Biochemist: The target is a Cupin 2 conserved barrel domain-containing protein from Corynebacterium.

Target sequence: MRINEHEWELVEGLNLPYQEDENSTHAQSRQARAVPQVTKVAELEGATVVRLSFRAGDTMANHKAPRPILVLGQTGSVTFTIGDADAGEPVDEITLAPGKAVHVDEGKIHALHADAPAVVTLLILG

Starting minibinder sequence: SKEEEERYRRIIEKLARELIEAIKKGKSLDELEEIASRLLKNASYYMAKLEKPTKEDIEFLKSIKRRIKKEWEKSNYGDEGEPWFLFLDLLIIW

Folding the sequences together gives this model.
């Protein structure tokens, strides 16, 4: 049940970069992390909104979701791959950047990689 | 194949135990990240090899997350592991 009683909801923070904890004991070595920062920004009727914030080199390896997704470029560029070459599937590659989005059917394998800092919005539909 | 799925489960289980032990020993976050990255990669490949995950497949990963998070909550690492736990959540919302 939503606690917002106004029939609409503002979603903020979609383009925030990887949030470094400057007080962390390992802040200087954060490049050792191989995955983007995953932040659930909102739970809306019909969609869950997730921010994926990439440092240079961060990769989200091949995976699939049980729901269709829509992934929108927010800042920088992310390489988005669709398909699993290890399973003999054709692999398509696109660049997500501001102004571009990709829709992926539920259960379709995909991966994301950033050569430089980037942010995308992931909408989990349904 | 069934054999391949069991192989991934064994690898994921081993990495989860290594991560839990490293947390218990107070290893550096860099050392934890190394193990966590391999765990997440193998969990992603495990899910990717399934045509249709069963409740058992989902519960396996939920159990892995619960065990690691339980040990994490006893530690002094704070919220530094949240990206890893949320990544697992994305794999198991299925």

Structural biologist: Every gain, loss or unchanged result here, like every structure, is computed rather than measured.

Biochemist: The first round puts histidine in place of the binder's Leu40, a helix 2 residue resting against the target's Val35. What happens?

Structural biologist: It brings a predicted loss, so the starting design remains the parent sequence. The variant cannot be placed reliably on the target. A polar ring is probably a poor substitute for leucine against a hydrophobic valine.

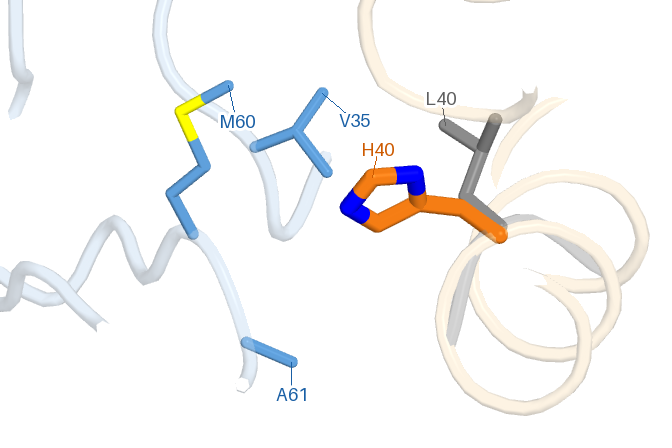
Histidine (orange) in place of Leu40 (gray), with the variant overlaid on the earlier pose and target Val35, Met60 and Ala61 in blue. The close-ups each come from a single predicted structure, whose polar contacts are dashed; the description keeps to bonds found in a majority of the models.

Biochemist: In helix 4, Phe87 lies against target Val35 and Met60. What about glutamine in its place?

Structural biologist: That is also a predicted loss, and Phe87 stays. The binding arrangement is again uncertain, but this greasy patch plausibly needs the broad nonpolar face of a ring.

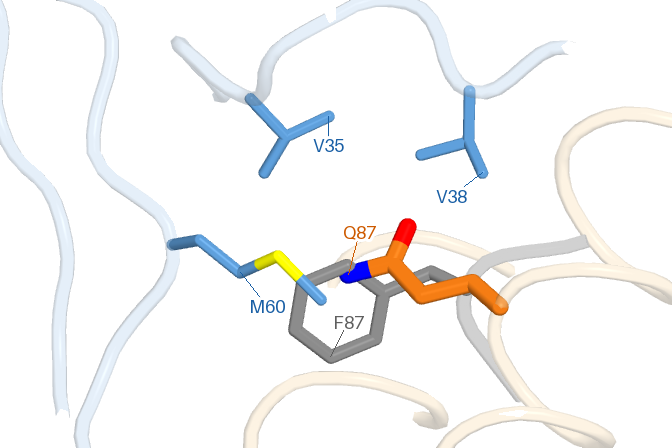
Glutamine in place of Phe87, near target Val35, Val38 and Met60.

Biochemist: And tyrosine in place of Phe87, against that same patch?

Structural biologist: This gives a predicted gain and becomes the parent sequence. Tyr87 keeps the old contacts, reaches target Val38 and hydrogen-bonds to the backbone of target Ala61. Elsewhere, binder Glu33 gains a hydrogen bond to target His26. The likely advantage is that tyrosine preserves the ring while adding a hydroxyl that can pair with the backbone.

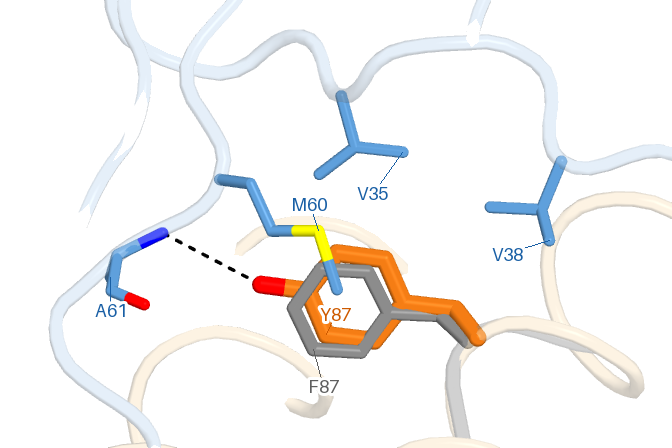
Tyrosine in place of Phe87, with target Val35, Val38, Met60 and Ala61.

Biochemist: Met47, in helix 2, only grazes target Lys64 in this parent sequence. How does asparagine fare in its place?

Structural biologist: A predicted gain follows, and Asn47 is carried forward. It sits against target His63 and hydrogen-bonds to the Lys64 backbone, suggesting that a short amide suits this loop. Binder Ala48 also settles onto target Ile109, although binder Glu33 and Ser37 lose their hydrogen bonds to target His26 and the Arg33 backbone, respectively.

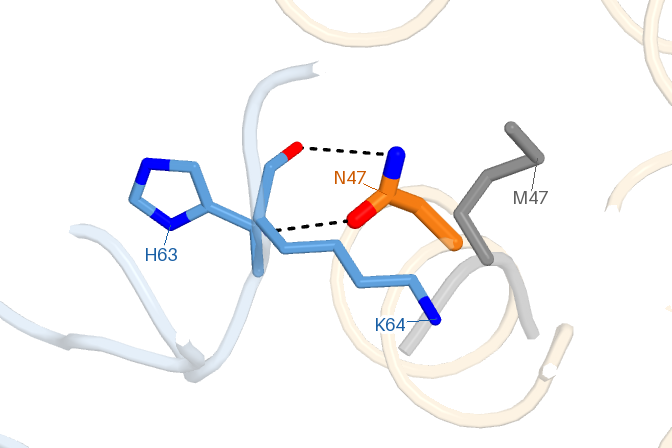
Asparagine in place of Met47, beside target His63 and Lys64.

Biochemist: The next round pairs serine in place of Pro83 with asparagine in place of Trp94. Pro83, in helix 4, touches target Gln37, while the terminal Trp94 covers target Lys64, Ala65 and Pro66. What is the result?

Structural biologist: Together they yield a predicted gain, and both enter the parent sequence. Ser83 still touches Gln37 and adds a hydrogen bond to the backbone of target Val38, while Asn94 has no lasting target contact. Bonding to that strand may help, but this round cannot divide the credit between the substitutions.

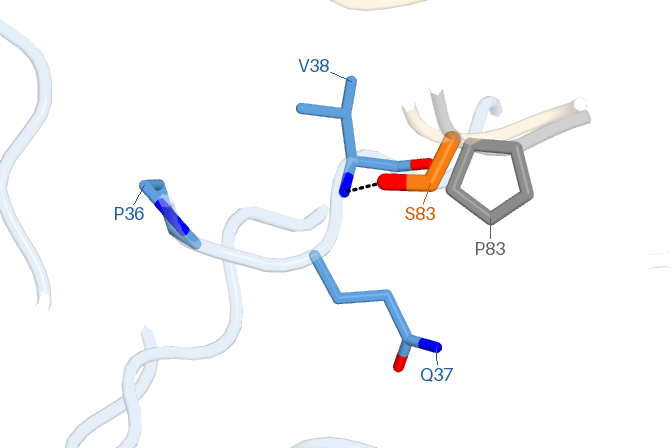
Serine in place of Pro83, with target Pro36, Gln37 and Val38.

Biochemist: What about leucine in place of Ala48 with glutamate in place of Lys49? Both are in helix 2, where Ala48 meets target Ile109 and Lys49 just brushes target Asp86.

Structural biologist: The pair shows a predicted loss and is dropped. Leu48 touches target Asn62, His63 and Ile109, and Glu49 finds no steady partner. Leucine may crowd the loop, or a negative charge may be unwelcome near that aspartate.

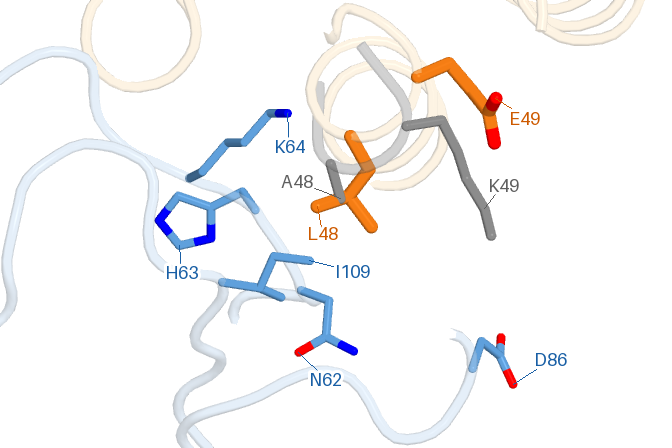
Leucine in place of Ala48 and glutamate in place of Lys49, with target Asn62, His63, Lys64, Asp86 and Ile109.

Biochemist: Leu90, in helix 4, nestles against target Met60 and Leu122. What does tyrosine do in its place?

Structural biologist: It causes a large predicted loss, so leucine stays. Tyr90 keeps those partners, adds target His63, Ala65 and Ile124, and hydrogen-bonds to His63 and His110. However, binder Tyr87 loses target Val38, and binder Glu33 trades its salt bridge with target Arg55 for contact with target Arg33. The ring may be too bulky here, shifting the binder despite its added contacts.

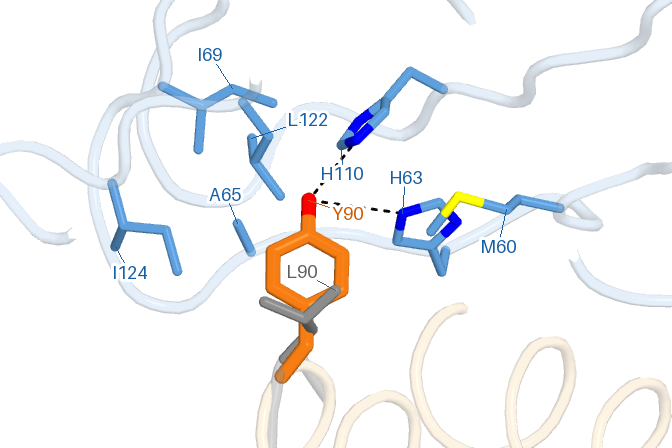
Tyrosine in place of Leu90, among target Met60, His63, Ala65, His110, Leu122 and Ile124.

Biochemist: On the same helix, Leu86 spans target Val38, Thr39 and Lys40. Suppose alanine takes its place?

Structural biologist: The prediction is essentially unchanged, and the parent sequence stands. Ala86 reaches only Val38, so the other contacts along that strand seem dispensable.

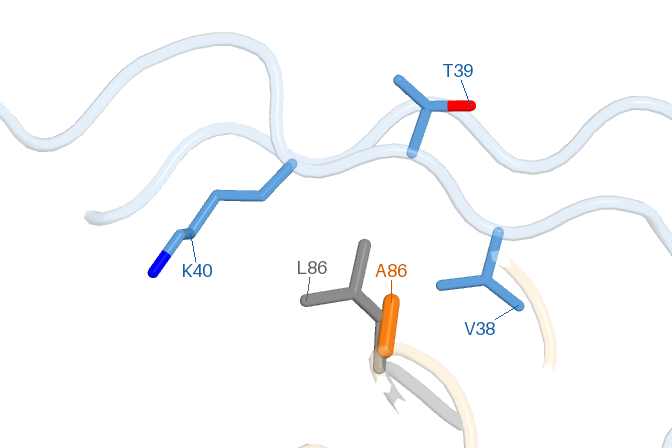
Alanine in place of Leu86, facing target Val38, Thr39 and Lys40.

Biochemist: And asparagine in place of Asp30, a helix 2 residue that skims target Ser24 and His26?

Structural biologist: Neither gain nor loss is predicted, and Asp30 remains. Asn30 makes no persistent target contact, consistent with a peripheral position whose charge matters little.

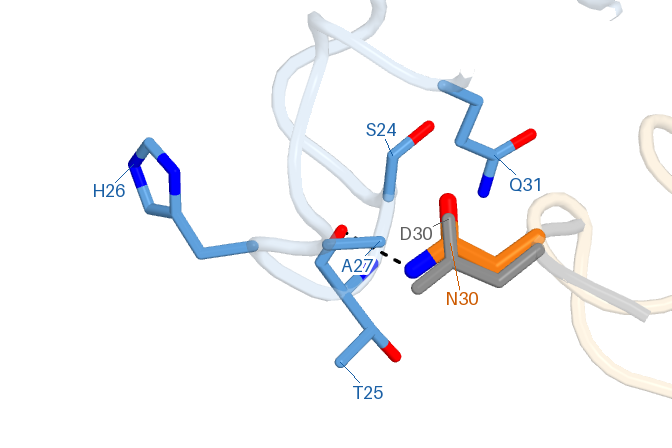
Asparagine in place of Asp30, near target Ser24, Thr25 and His26.

Biochemist: Back at target Val38, Thr39 and Lys40, what about lysine in place of Leu86?

Structural biologist: It comes out about level and is not adopted. Lys86 lies against Val38 and Lys40. Binder Ala48 picks up target Asn62, while binder Ile93 leaves target Pro66. Taken with the alanine result, this suggests a tolerant position.

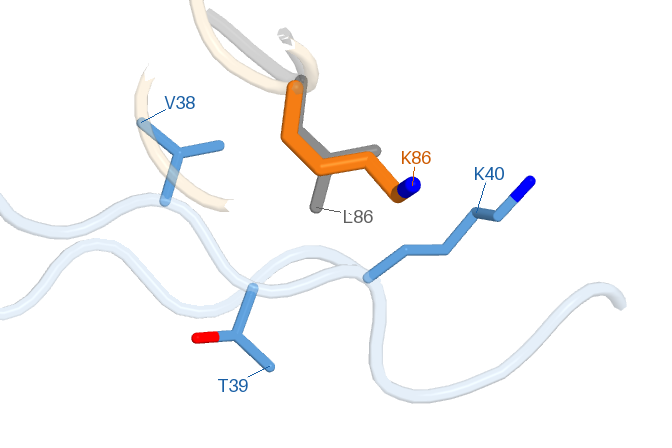
Lysine in place of Leu86, facing target Val38, Thr39 and Lys40.

Biochemist: Leucine in place of Ala48 now comes with histidine in place of Leu50. Ala48 touches target Ile109, and Leu50, in a loop, has a backbone hydrogen bond to target Lys64. How do they fare?

Structural biologist: The predicted loss is large, and neither is kept. His50 retains the backbone bond, and Leu48 again touches target Asn62, His63 and Ile109. But binder Ser44 comes away from target Ala61, and binder Asn47 from His63. Leu48 appears in both losing pairs, which hints at crowding, though neither round isolates it.

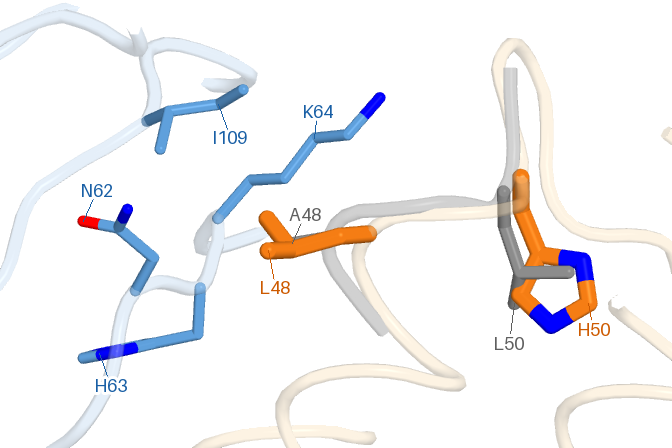
Leucine in place of Ala48 and histidine in place of Leu50, with target Asn62, His63, Lys64 and Ile109.

Biochemist: Lys41, in helix 2, hardly reaches target Ala61. What comes of tyrosine in its place?

Structural biologist: There is no appreciable predicted change, so Lys41 stays. Tyr41 spreads over target Arg33, Val35, Thr59 and Ala61, and binder Ala48 gains target Asn62. The contacts do not explain why this brings no benefit.

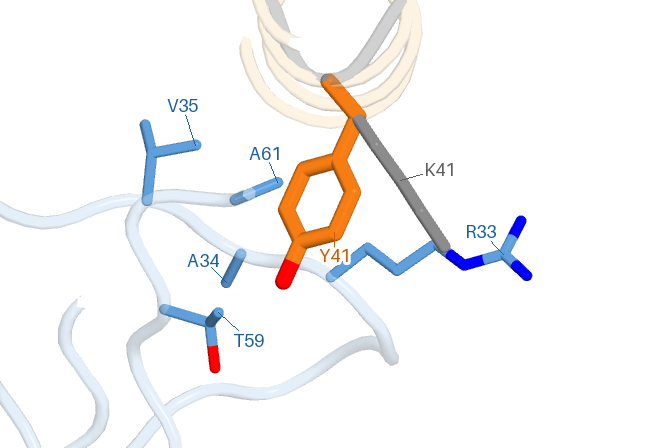
Tyrosine in place of Lys41, with target Arg33, Val35, Thr59 and Ala61.

Biochemist: A turn along the helix, Ser44 rests on target Ala61. What about asparagine in its place?

Structural biologist: The prediction holds about steady, and the parent sequence keeps serine. Asn44 touches target Ala61 and His63 and hydrogen-bonds to the Ala61 backbone. Meanwhile, binder Ala48 and Ile93 lose target Ile109 and Pro66, respectively, which may offset the new bond.

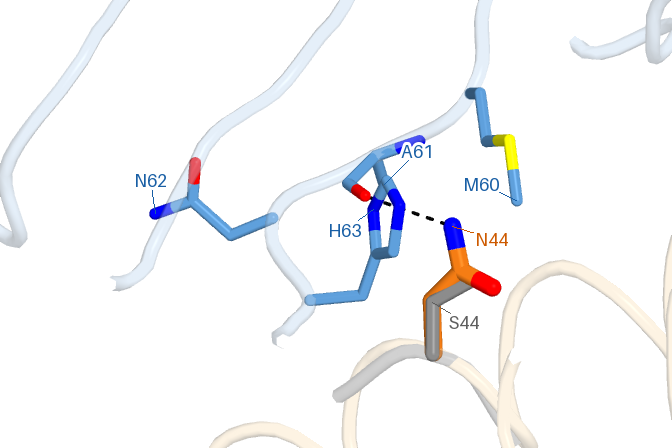
Asparagine in place of Ser44, beside target Ala61, Asn62 and His63.

Biochemist: Asn47 sits against target His63 and bonds to the Lys64 backbone. What happens with histidine in its place?

Structural biologist: A large predicted loss results, and Asn47 is retained. His47 touches Lys64 but lacks both the backbone bond and the His63 contact. New salt bridges from binder Asp30 and Glu33 to target Arg30 do not compensate. The ring probably cannot place a hydrogen-bonding group where the smaller amide does.

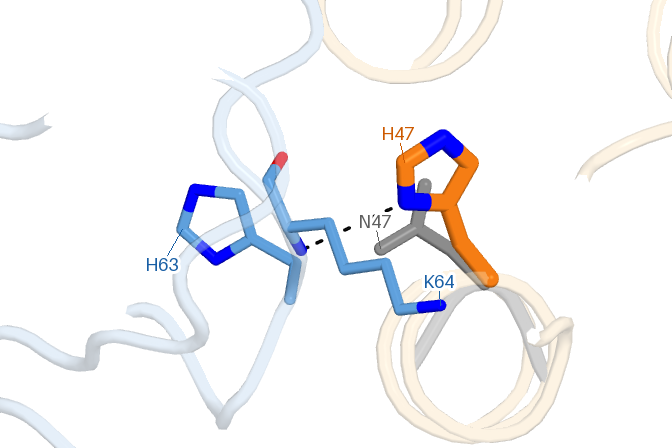
Histidine in place of Asn47, beside target His63 and Lys64.

Biochemist: Another round combines asparagine in place of Ser37 with tyrosine in place of Ser83. Ser37, in helix 2, touches target Ala34, while Ser83 meets target Gln37 and bonds to the Val38 backbone. What follows?

Structural biologist: The combination suffers a large predicted loss, so both serines stay. Asn37 still touches Ala34. Tyr83 contacts Gln37 and Val38 and hydrogen-bonds to target Tyr18, but the backbone bond is gone. Binder Ala48 gains target Asn62, and binder Ile93 loses target Pro66. The missing bond is a plausible cause, although either substitution could contribute.

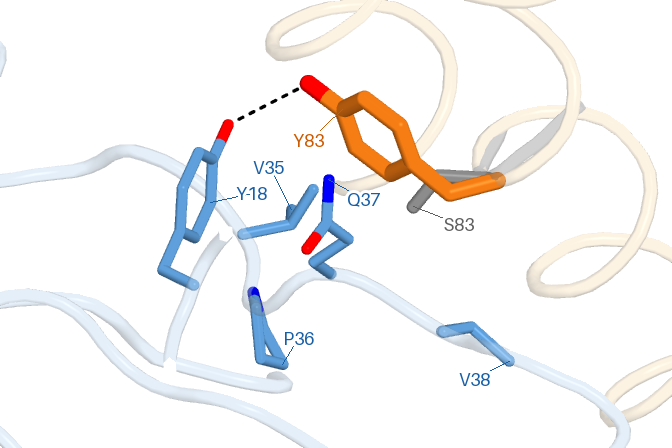
Tyrosine in place of Ser83, with target Tyr18, Gln37 and Val38.

Biochemist: And valine in place of Ser83 alone, at that same stretch of Gln37 and Val38?

Structural biologist: Here too the predicted loss is large, and serine remains. Val83 touches Gln37 but has no hydroxyl to bond with the strand. Binder Leu86 loses target Thr39 and Lys40, and binder Leu29 loses target Asp21, though binder Lys49 gains a salt bridge to target Asp84. This supports a role for serine's hydrogen bond, and valine's branching may also fit poorly.

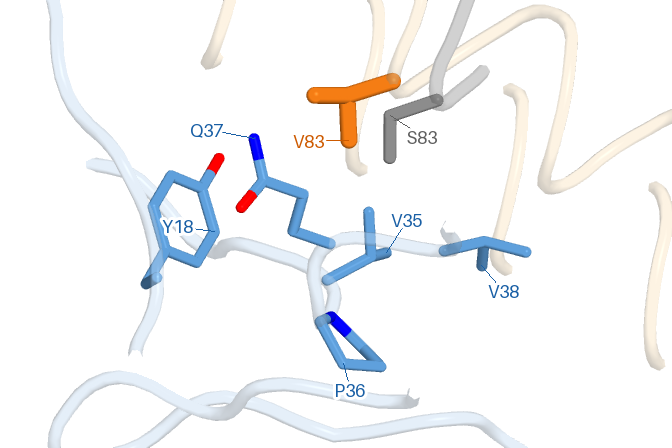
Valine in place of Ser83, with target Tyr18, Gln37 and Val38.

Biochemist: Which design is best overall?

Structural biologist: It is the parent sequence from the fifth round, a large predicted gain over the start, with a confidently modelled interface. It has asparagine in place of Met47, serine in place of Pro83, tyrosine in place of Phe87 and asparagine in place of Trp94.

Final sequence: SKEEEERYRRIIEKLARELIEAIKKGKSLDELEEIASRLLKNASYYNAKLEKPTKEDIEFLKSIKRRIKKEWEKSNYGDEGESWFLYLDLLIIN

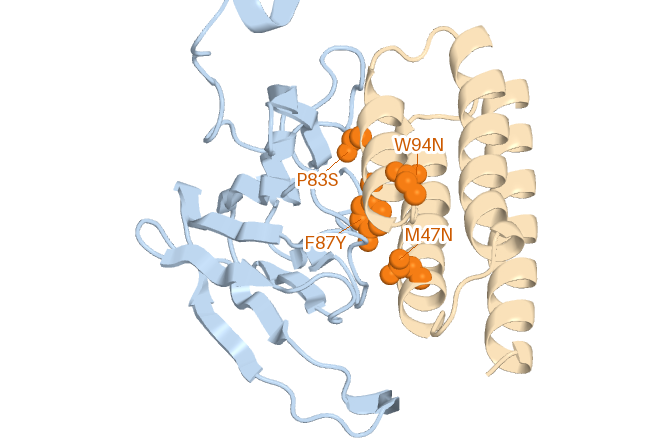
The final complex, with the target pale blue, the binder pale orange and side chains that differ from the start as orange spheres.

Biochemist: So what does this target want from a binder?

Structural biologist: The predictions favor well-fitted hydrophobic contacts from helices 2 and 4: Leu40 on target Val35, Leu90 on target Met60 and Leu122, and an aromatic ring at position 87 over target Val35, Val38 and Met60. Tyrosine does best of the residues tried there, although its bond to target Ala61 is not evident in the final model.

They also favor small polar side chains that bond to the target's backbone, with Asn47 reaching Lys64 and Ser83 reaching Val38. Binder positions 30, 41, 44 and 86 tolerate the substitutions tried, and Trp94 can be spared, at least alongside Ser83.

They argue against histidine at binder position 40 or 47, glutamine at 87, valine at 83 and tyrosine at 90. Bulk at 48 and tyrosine at 83 are suspect too, though seen only in paired substitutions. On this surface, a side chain's fit appears to matter more for predicted binding than how much of the target it touches.